# Minibinder design against a Roadblock/LC7 family protein

The target was a Roadblock/LC7 family protein from Thermovibrio ammonificans.

Target sequence: MVTPKQVEEILTQVVKDNGLEGAVVADSEGLPIASYIVGDYDEDDIAAASAAILLISDSKLREAGKGSIKQASIEGQDGYMVVAPLGEEFVLTVIAPKNSKLGIVLAAVRSINRKLNL

Starting binder sequence: SKEHRKRIAVAKRLLEQIKKTHNVSNASLFLEVLLLIDRDTAEKLFREFEKFVKENNSESLREFFRIEGPETLRRIRKLRRSQ

The two are predicted to dock like this:
Amino acid sequence: MVTPKQVEEILTQVVKDNGLEGAVVADSEGLPIASYIVGDYDEDDIAAASAAILLISDSKLREAGKGSIKQASIEGQDGYMVVAPLGEEFVLTVIAPKNSKLGIVLAAVRSINRKLNL
Amino acid sequence: SKEHRKRIAVAKRLLEQIKKTHNVSNASLFLEVLLLIDRDTAEKLFREFEKFVKENNSESLREFFRIEGPETLRRIRKLRRSQ
């Protein structure tokens, strides 16, 4: 069974290794359970927003006949935010800076998913 | 249902954070989540948000509410009631 401390260690490794700005794991109701954040981000705001993004996006995809959400890749003017389910009960959020390559960010998301195996 | 309870919990978590941080982006997400739940709960949570905005001096939340509030309430009143 993976502990919050073990989750934080994995997030820390992946964030540092891939030049990310942060990663947050929350439960499906938006409560953060572990994070590693480099920038000035509020983990509670991120967790609540990410849970909502998945719920809304999942609803819209199902309405469009596209099935359950796999991930939300959000490109801003100054970086990326990727939100994805972790198993059935958790939500992963990754924050990446301007000039990140989306492919590297998505590989980091997949790496966290594999390492946590939730 | 589990999914219905999850949606309500997420809405409540967002409202809790909006009250703390006045984050307009989270306020937008909050209003969208309200449209995924039952009418009675959505209206209750909408009124809690409305009360907070009126009682607090957040220019950004007041402007957001002025623009988005009335339309969202109209949409909430078209939702199904709780079972």
């Amino acid at each position: 069974m993976v502990t919050p401390k073990q989750v934080e260690e994995i997030l820390t490794q992946v964030v540092k290794d891939n030049g990310l700005e942060g990663a947050v794991v929350a439960d499906s109701e938006g409560l953060p359970i572990a994070s590693y954040i480099v920038g000035d981000y509020d983990e509670d705001d991120i967790a609540a927003a990410s849970a909502a993004i998945l719920l809304i996006s999942d609803s819209k995809l199902r309405e469009a006949g596209k099935g359950s959400i796999k991930q939300a890749s959000i490109e801003g003017q100054d970086g990326y935010m990727v939100v994805a389910p972790l198993g059935e009960e958790f939500v992963l959020t990754v924050i990446a800076p301007k000039n990140s390559k989306l492919g590297i960010v998505l590989a980091a998301v997949r790496s966290i998913n594999r390492k946590l195996n939730l | 249902s589990k999914e219905h309870r999850k949606r309500i919990a997420v809405a409540k978590r967002l409202l809790e954070q909006i009250k703390k941080t006045h984050n307009v982006s989270n306020a937008s997400l909050f209003l969208e989540v309200l449209l995924l739940i039952d009418r009675d709960t959505a209206e209750k949570l909408f009124r809690e948000f409305e009360k907070f905005v009126k009682e607090n001096n957040s220019e950004s939340l007041r402007e957001f509410f002025r623009i988005e509030g009335p339309e969202t309430l109209r949409r909430i009143r078209k939702l199904r009631r709780s079972q």

All structures and effects on binding described here were predicted by computation, not measured in experiments.

## Helix 1 and the target's alanines

Round 1 made the binder replacements K6G, R7Y and L14Y. Lys6 had rested against target Ser28, Arg7 against target Leu55, and Leu14 against target Ala48 and Ala52. The set was expected to hurt binding badly relative to the starting design, which remained the baseline. No reliable binding pose emerged, so contacts could not explain the loss.

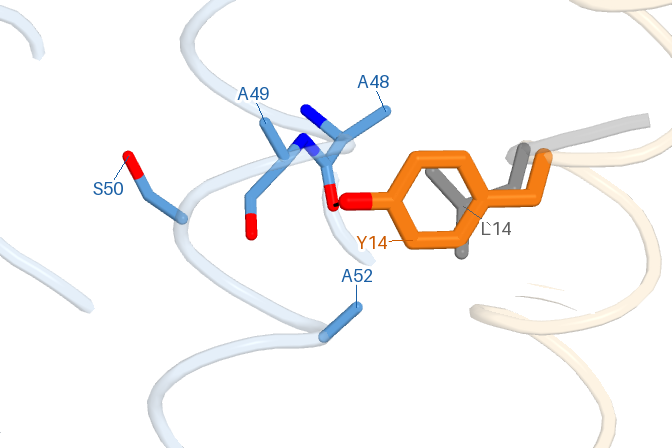
L14Y beside target Ala48 and Ala52, with the old side chain in gray, the new one in orange and target residues in blue. The close-ups each come from a single predicted structure, whose polar contacts are dashed; the text goes by what most predictions agree on, which may be fewer bonds.

Round 2 tried K6R, R7E and L14K at the same positions, which faced target Ser28, Leu55 and the two alanines. This too was expected to hurt severely. The binder could not be placed with confidence. Burying a lysine's charge against alanines may have been costly, though that replacement was not tested alone.

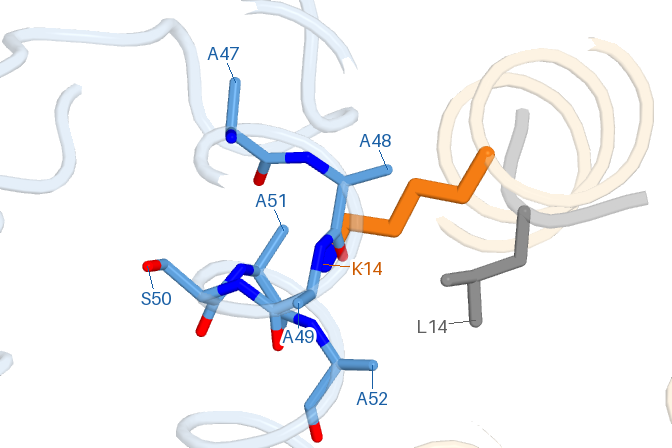
L14K near target Ala48 and Ala52, with the variant overlaid on the baseline's pose.

## Around target Asp45 and Leu31

In round 3, N26Y replaced a helix 2 asparagine that hydrogen-bonded to target Asp45. It was expected to hurt greatly. Tyrosine still bonded to Asp45 and also leaned on it, and two polar contacts appeared elsewhere, but binder Leu29 lost target Ile53. The ring may have disturbed the seating of helix 2, although the contacts hardly explained so large a drop.

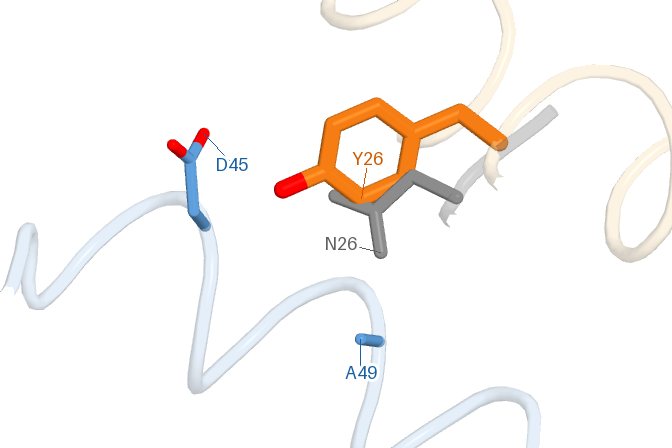
N26Y beside target Asp45 and Ala49.

Round 4 made R13Q, where the binder's arginine lay against target Leu31. The replacement was expected to hurt. Glutamine kept that contact, but binder Gln17 lost its hydrogen bond to target Asp45. A positive charge at position 13 probably suited this acidic neighborhood better than a neutral amide.

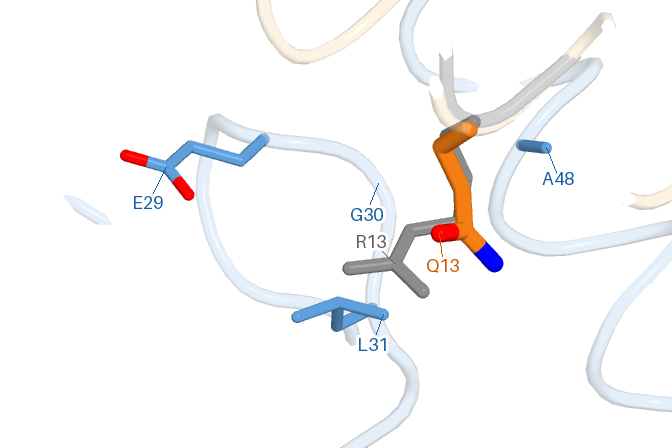
R13Q near target Glu29, Gly30 and Leu31.

## Across helices 1 and 2

Round 5 combined R7K, R13Y and L36I. The arginines had touched target Leu55 and Leu31, respectively, and Leu36 had covered target Ile56 and Ser59. Together the changes were expected to hurt substantially. Binder Lys7 and Ile36 both met target Leu55, while Tyr13 spread over target Gly30, Leu31, Pro32 and Ala48 and hydrogen-bonded to Asp44. These gains may have been outweighed by losses: position 36 left its former partners, binder Gln17 lost its bond to target Asp45, and binder Leu29 left target Ala52.

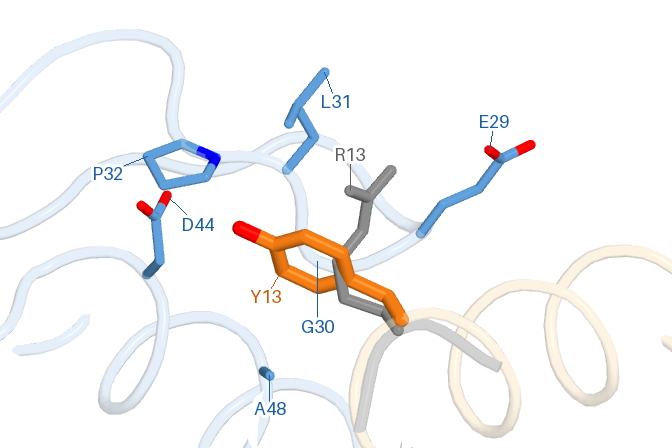
R13Y among target Gly30, Leu31, Pro32, Asp44 and Ala48.

L14Y, Q17Y and N26R made up round 6. Binder Leu14 had sat on target Ala48 and Ala52, Gln17 had touched target Asp44, and both Gln17 and Asn26 had bonded to target Asp45. Binding was expected to suffer heavily. The prediction gave no dependable pose; three larger side chains may simply have crowded a close-fitting surface.

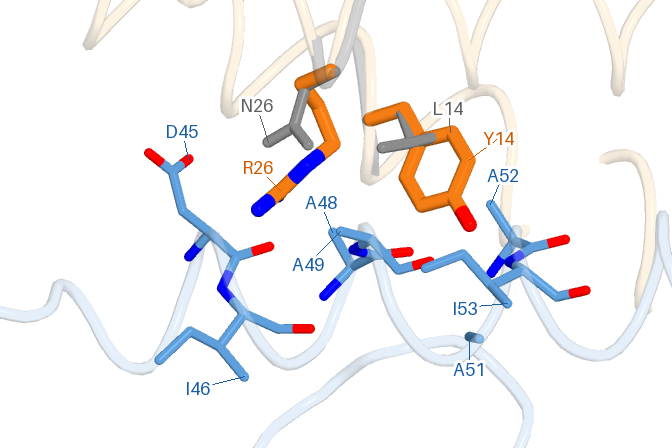
L14Y and N26R overlaid on the baseline's pose, near target Asp45, Ala48, Ala49 and Ala52.

Round 7 introduced R13E, L14E and N26Y, whose original residues had contacted target Leu31, the Ala48 and Ala52 pair, and Asp45, respectively. The combination was expected to hurt a great deal. Its binding pose was uncertain. Repulsion between the new glutamates and the acidic target was plausible, but N26Y had already been damaging alone.

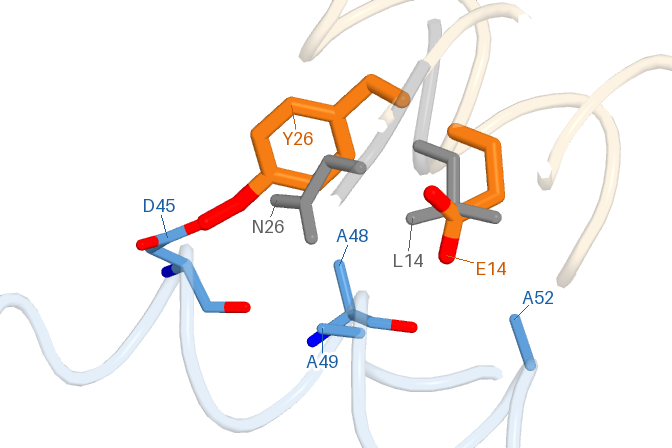
N26Y and L14E with target Asp45, Ala48, Ala49 and Ala52.

Round 8 tested E3S, R7K and V33T. Binder Glu3 had grazed target Leu55, Arg7 had rested on it, and Val33 had met target Ala52 and Ile56. Little change in binding was expected, and the starting design stayed the baseline. Lys7 kept the contact with Leu55, Ser3 had no consistent partner, and Thr33 only brushed the valine's former partners. Binder Leu29 and Leu36 also lost some packing, suggesting that this region tolerated modest loosening.

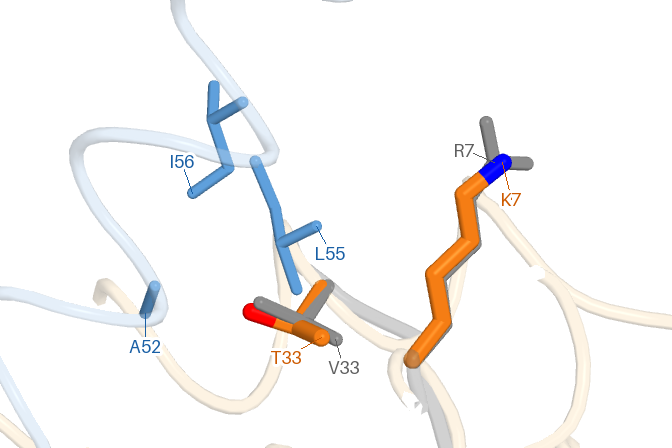
V33T and R7K beside target Ala52, Leu55 and Ile56.

## The target's aspartate cluster

Round 9 made T21S in helix 1, where threonine had only skimmed target Asp42 and Asp45. This replacement was expected to help, and it entered the baseline. Ser21 hydrogen-bonded to target Asp45, and binder Asn26 gained a bond to that residue's backbone. Removing the threonine's methyl group probably freed the hydroxyl to turn toward the carboxylate.

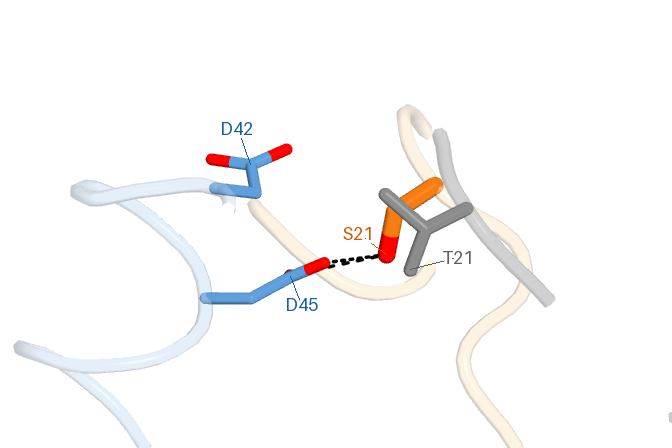
T21S next to target Asp42 and Asp45.

Round 10 added L14V, Q17R and N26L. In the baseline, Leu14 touched target Ala48 and Ala52, Gln17 lay against target Asp44, and Asn26 bonded to the side chain and backbone of target Asp45. The trio was expected to help and was carried forward.

Arg17 formed salt bridges with target Asp42 and Asp45 while lying along Asp44 and Ala48. Val14 kept only target Ala48, Leu26 settled against target Asp45 and Ala49, and binder Asn23 gained a hydrogen bond to Asp45. A long cation among aspartates and a flexible nonpolar chain beside an alanine were both plausible benefits, but no single replacement could be credited.

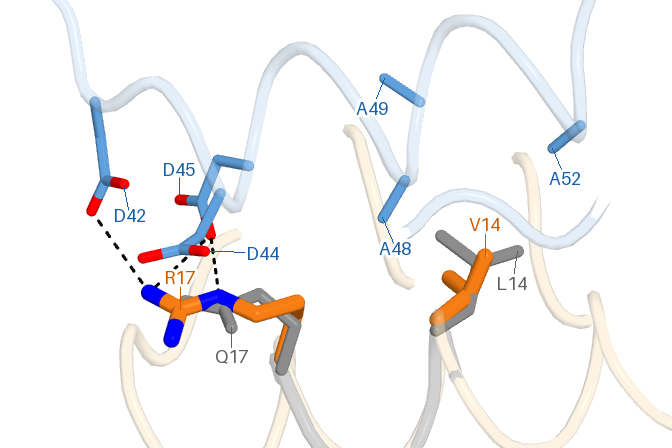
Q17R and L14V facing target Asp42, Asp44, Asp45 and Ala48.

## Helices 3 and 4, and the main binding face

Round 11 made D40E in binder helix 3, where the aspartate had no lasting contact with the target. Binding was expected to stay about the same, and the baseline was kept. Glutamate found no partner either, as might be anticipated for a conservative change away from the interface.

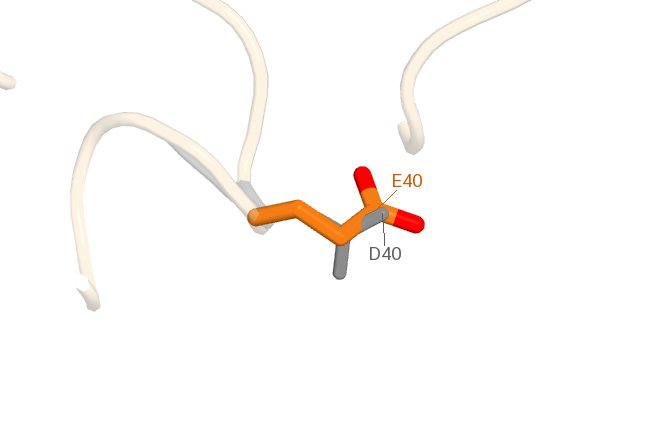
D40E, with no target residue near enough to show.

K6S, R17M and V33A followed in round 12. Lys6 had touched target Ser28, Arg17 had bridged target Asp42 and Asp45, and Val33 had rested on target Ala52 and Ile56. These replacements were expected to hurt sharply. Ser6 bonded to the backbone of target Ser28, but Met17 retained only target Asp44, and Ala33 scarcely reached target Ile56. Binder Ser21 and Asn23 both lost their bonds to target Asp45. Target Arg62 paired with binder Glu3 but also lay near the like-charged binder Arg7. Loss of the polar network around the aspartates was a likely cause, perhaps compounded by thinner packing at position 33.

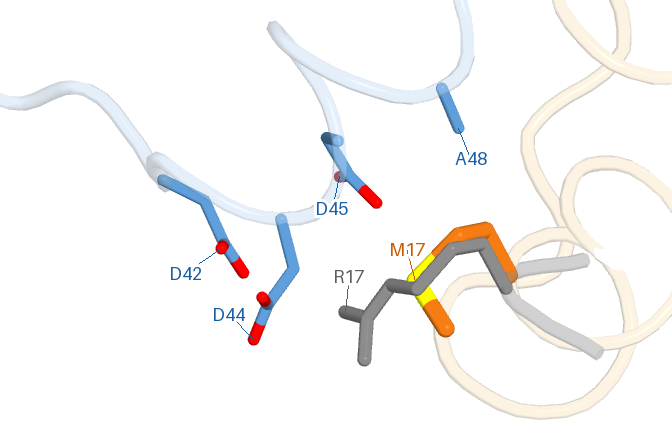
R17M beside target Asp42, Asp44 and Asp45.

In round 13, I67E changed a binder helix 4 residue with no regular target partner. The expected effect was neutral, and the replacement was not adopted. Glutamate also stayed clear of the target, which probably explained why its charge mattered so little.

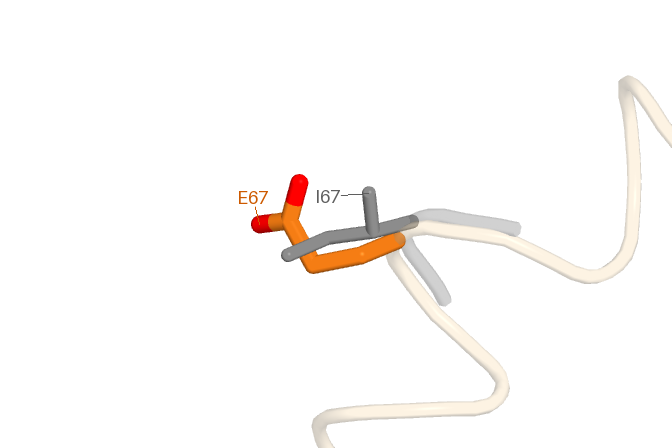
I67E, with no target residue within drawing range.

Round 14 paired two reversions, V14L and R17Q, with N23S. Val14 had touched target Ala48, Arg17 had paired with target Asp42 and Asp45, and Asn23 had bonded to target Asp45. The changes were expected to hurt. Leu14 regained target Ala52 and Gln17 hydrogen-bonded to target Asp45, but the salt bridges from position 17 disappeared, Ser23 had no stable partner, and binder Leu36 left target Leu55. This fitted a role for the charge of Arg17, without isolating it.

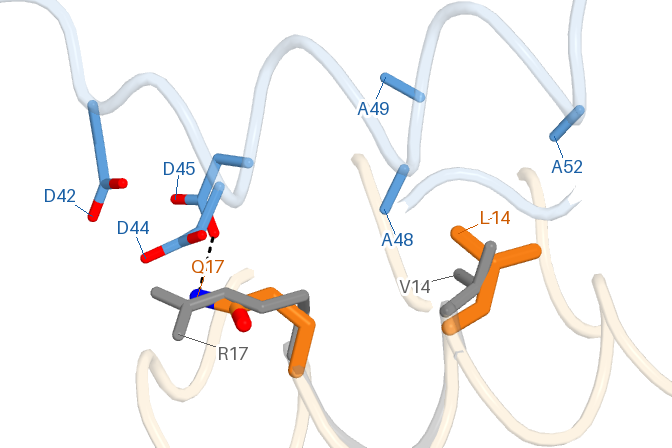
R17Q and V14L near target Asp42, Asp45, Ala48 and Ala52.

## Around target Leu55 and Ile56

Round 15 brought E3D, R7Y and V33Y. Binder Glu3 had sat near the similarly charged target Asp58, Arg7 on target Leu55, and Val33 on target Ala52 and Ile56. Compared with the baseline, the set was expected to hurt. Asp3 made no persistent contact, Tyr7 kept target Leu55, and Tyr33 reached target Ala52, Leu55 and Ile56. However, binder Glu32 lost target Ile56, and binder Leu36 lost target Leu55 and Ser59. The ring at position 33 may have made its contacts at its neighbors' expense.

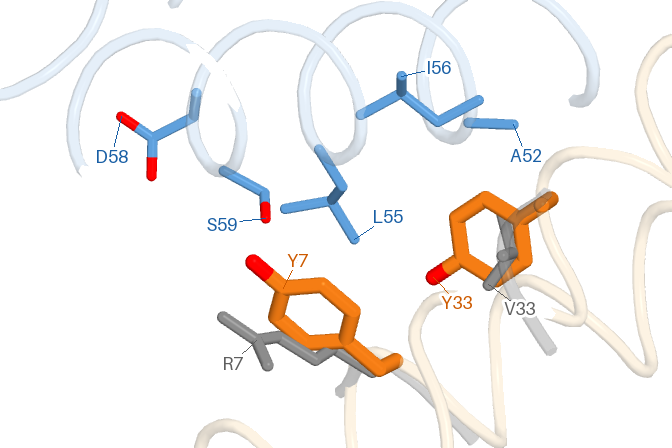
V33Y and R7Y against target Ala52, Leu55 and Ile56.

## Beside target Ala48 and Asp45

Round 16 made V14A, shortening the binder side chain that rested on target Ala48. It was expected neither to help nor to hurt appreciably, so valine stayed. Ala14 only grazed Ala48, while binder Leu26 traded target Asp45 for Ala48 and binder Leu29 lost target Ala52. Leu26 may have compensated for the missing bulk.

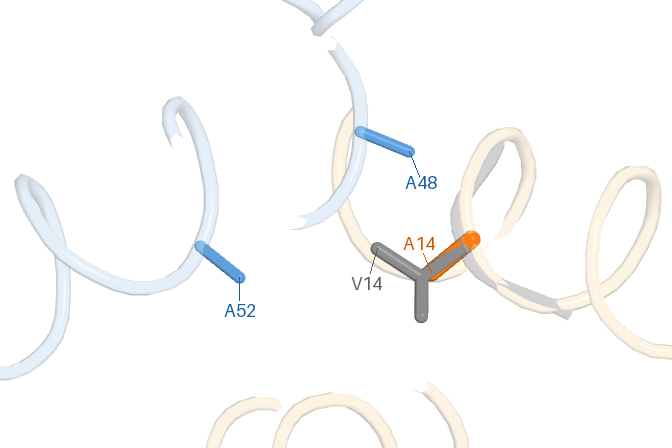
V14A beside target Ala48 and Ala52.

Round 17 tested N23E at the binder loop residue that hydrogen-bonded to target Asp45. Predicted binding was essentially unchanged, and the baseline stood. Glu23 made only glancing contact with Asp45, suggesting that the hydrogen bond was dispensable and that the loop could keep the two acids apart.

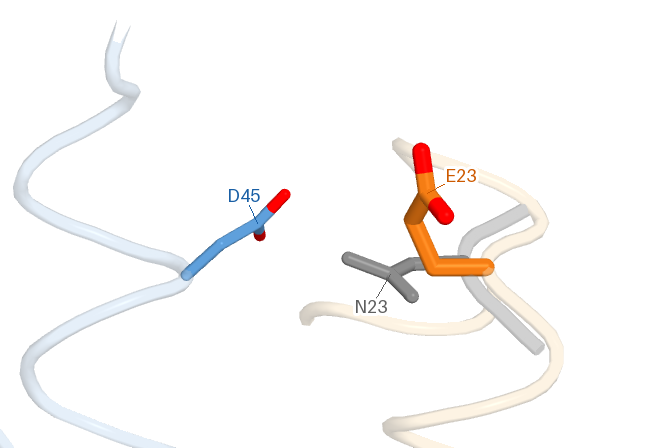
N23E near target Asp45.

## The whole interface

The best design overall was the baseline set in round 10. It carried L14V, Q17R, T21S and N26L, had a confidently modelled interface, and was predicted to bind better than the start.

Final binder sequence: SKEHRKRIAVAKRVLERIKKSHNVSLASLFLEVLLLIDRDTAEKLFREFEKFVKENNSESLREFFRIEGPETLRRIRKLRRSQ

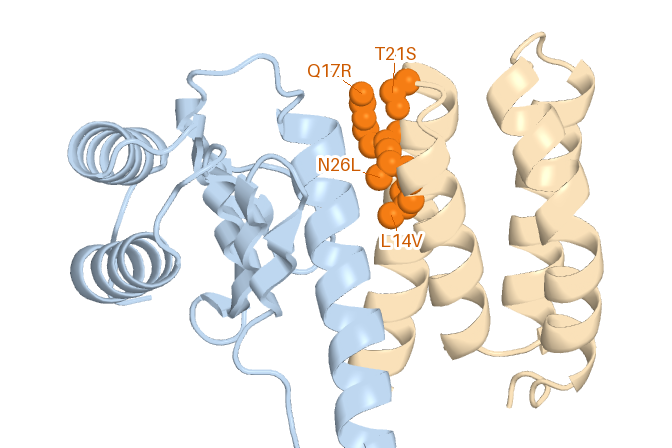
The final complex, with the target in pale blue, the binder in pale orange and side chains that differ from the start as orange spheres.

At the target's Asp42, Asp44 and Asp45, the predictions favored positive charge and a well-placed hydrogen-bond donor. Serine at binder position 21 was the only replacement expected to help on its own. Arginine was favored at position 13, where it paired with target Asp44 in the final model, and at position 17, although that evidence came only from combined replacements. The bond from binder Asn23 appeared optional.

Along the target's nonpolar stretch from Ala48 to Ile56, the predictions favored aliphatic binder side chains: valine or alanine at 14, leucine at 26 and 36, and valine at 33, where threonine was tolerated in one combination. Binder Val10 and Leu29 also carried this surface but were never varied. The replacements tried at positions 40 and 67 offered no predicted gain.

The predictions most directly disfavored tyrosine at binder position 26 and glutamine at 13. With less certainty about individual causes, they also argued against a charge at 14, loss of the arginine at 17, and tyrosines elsewhere on the binding face, even where those rings added contacts.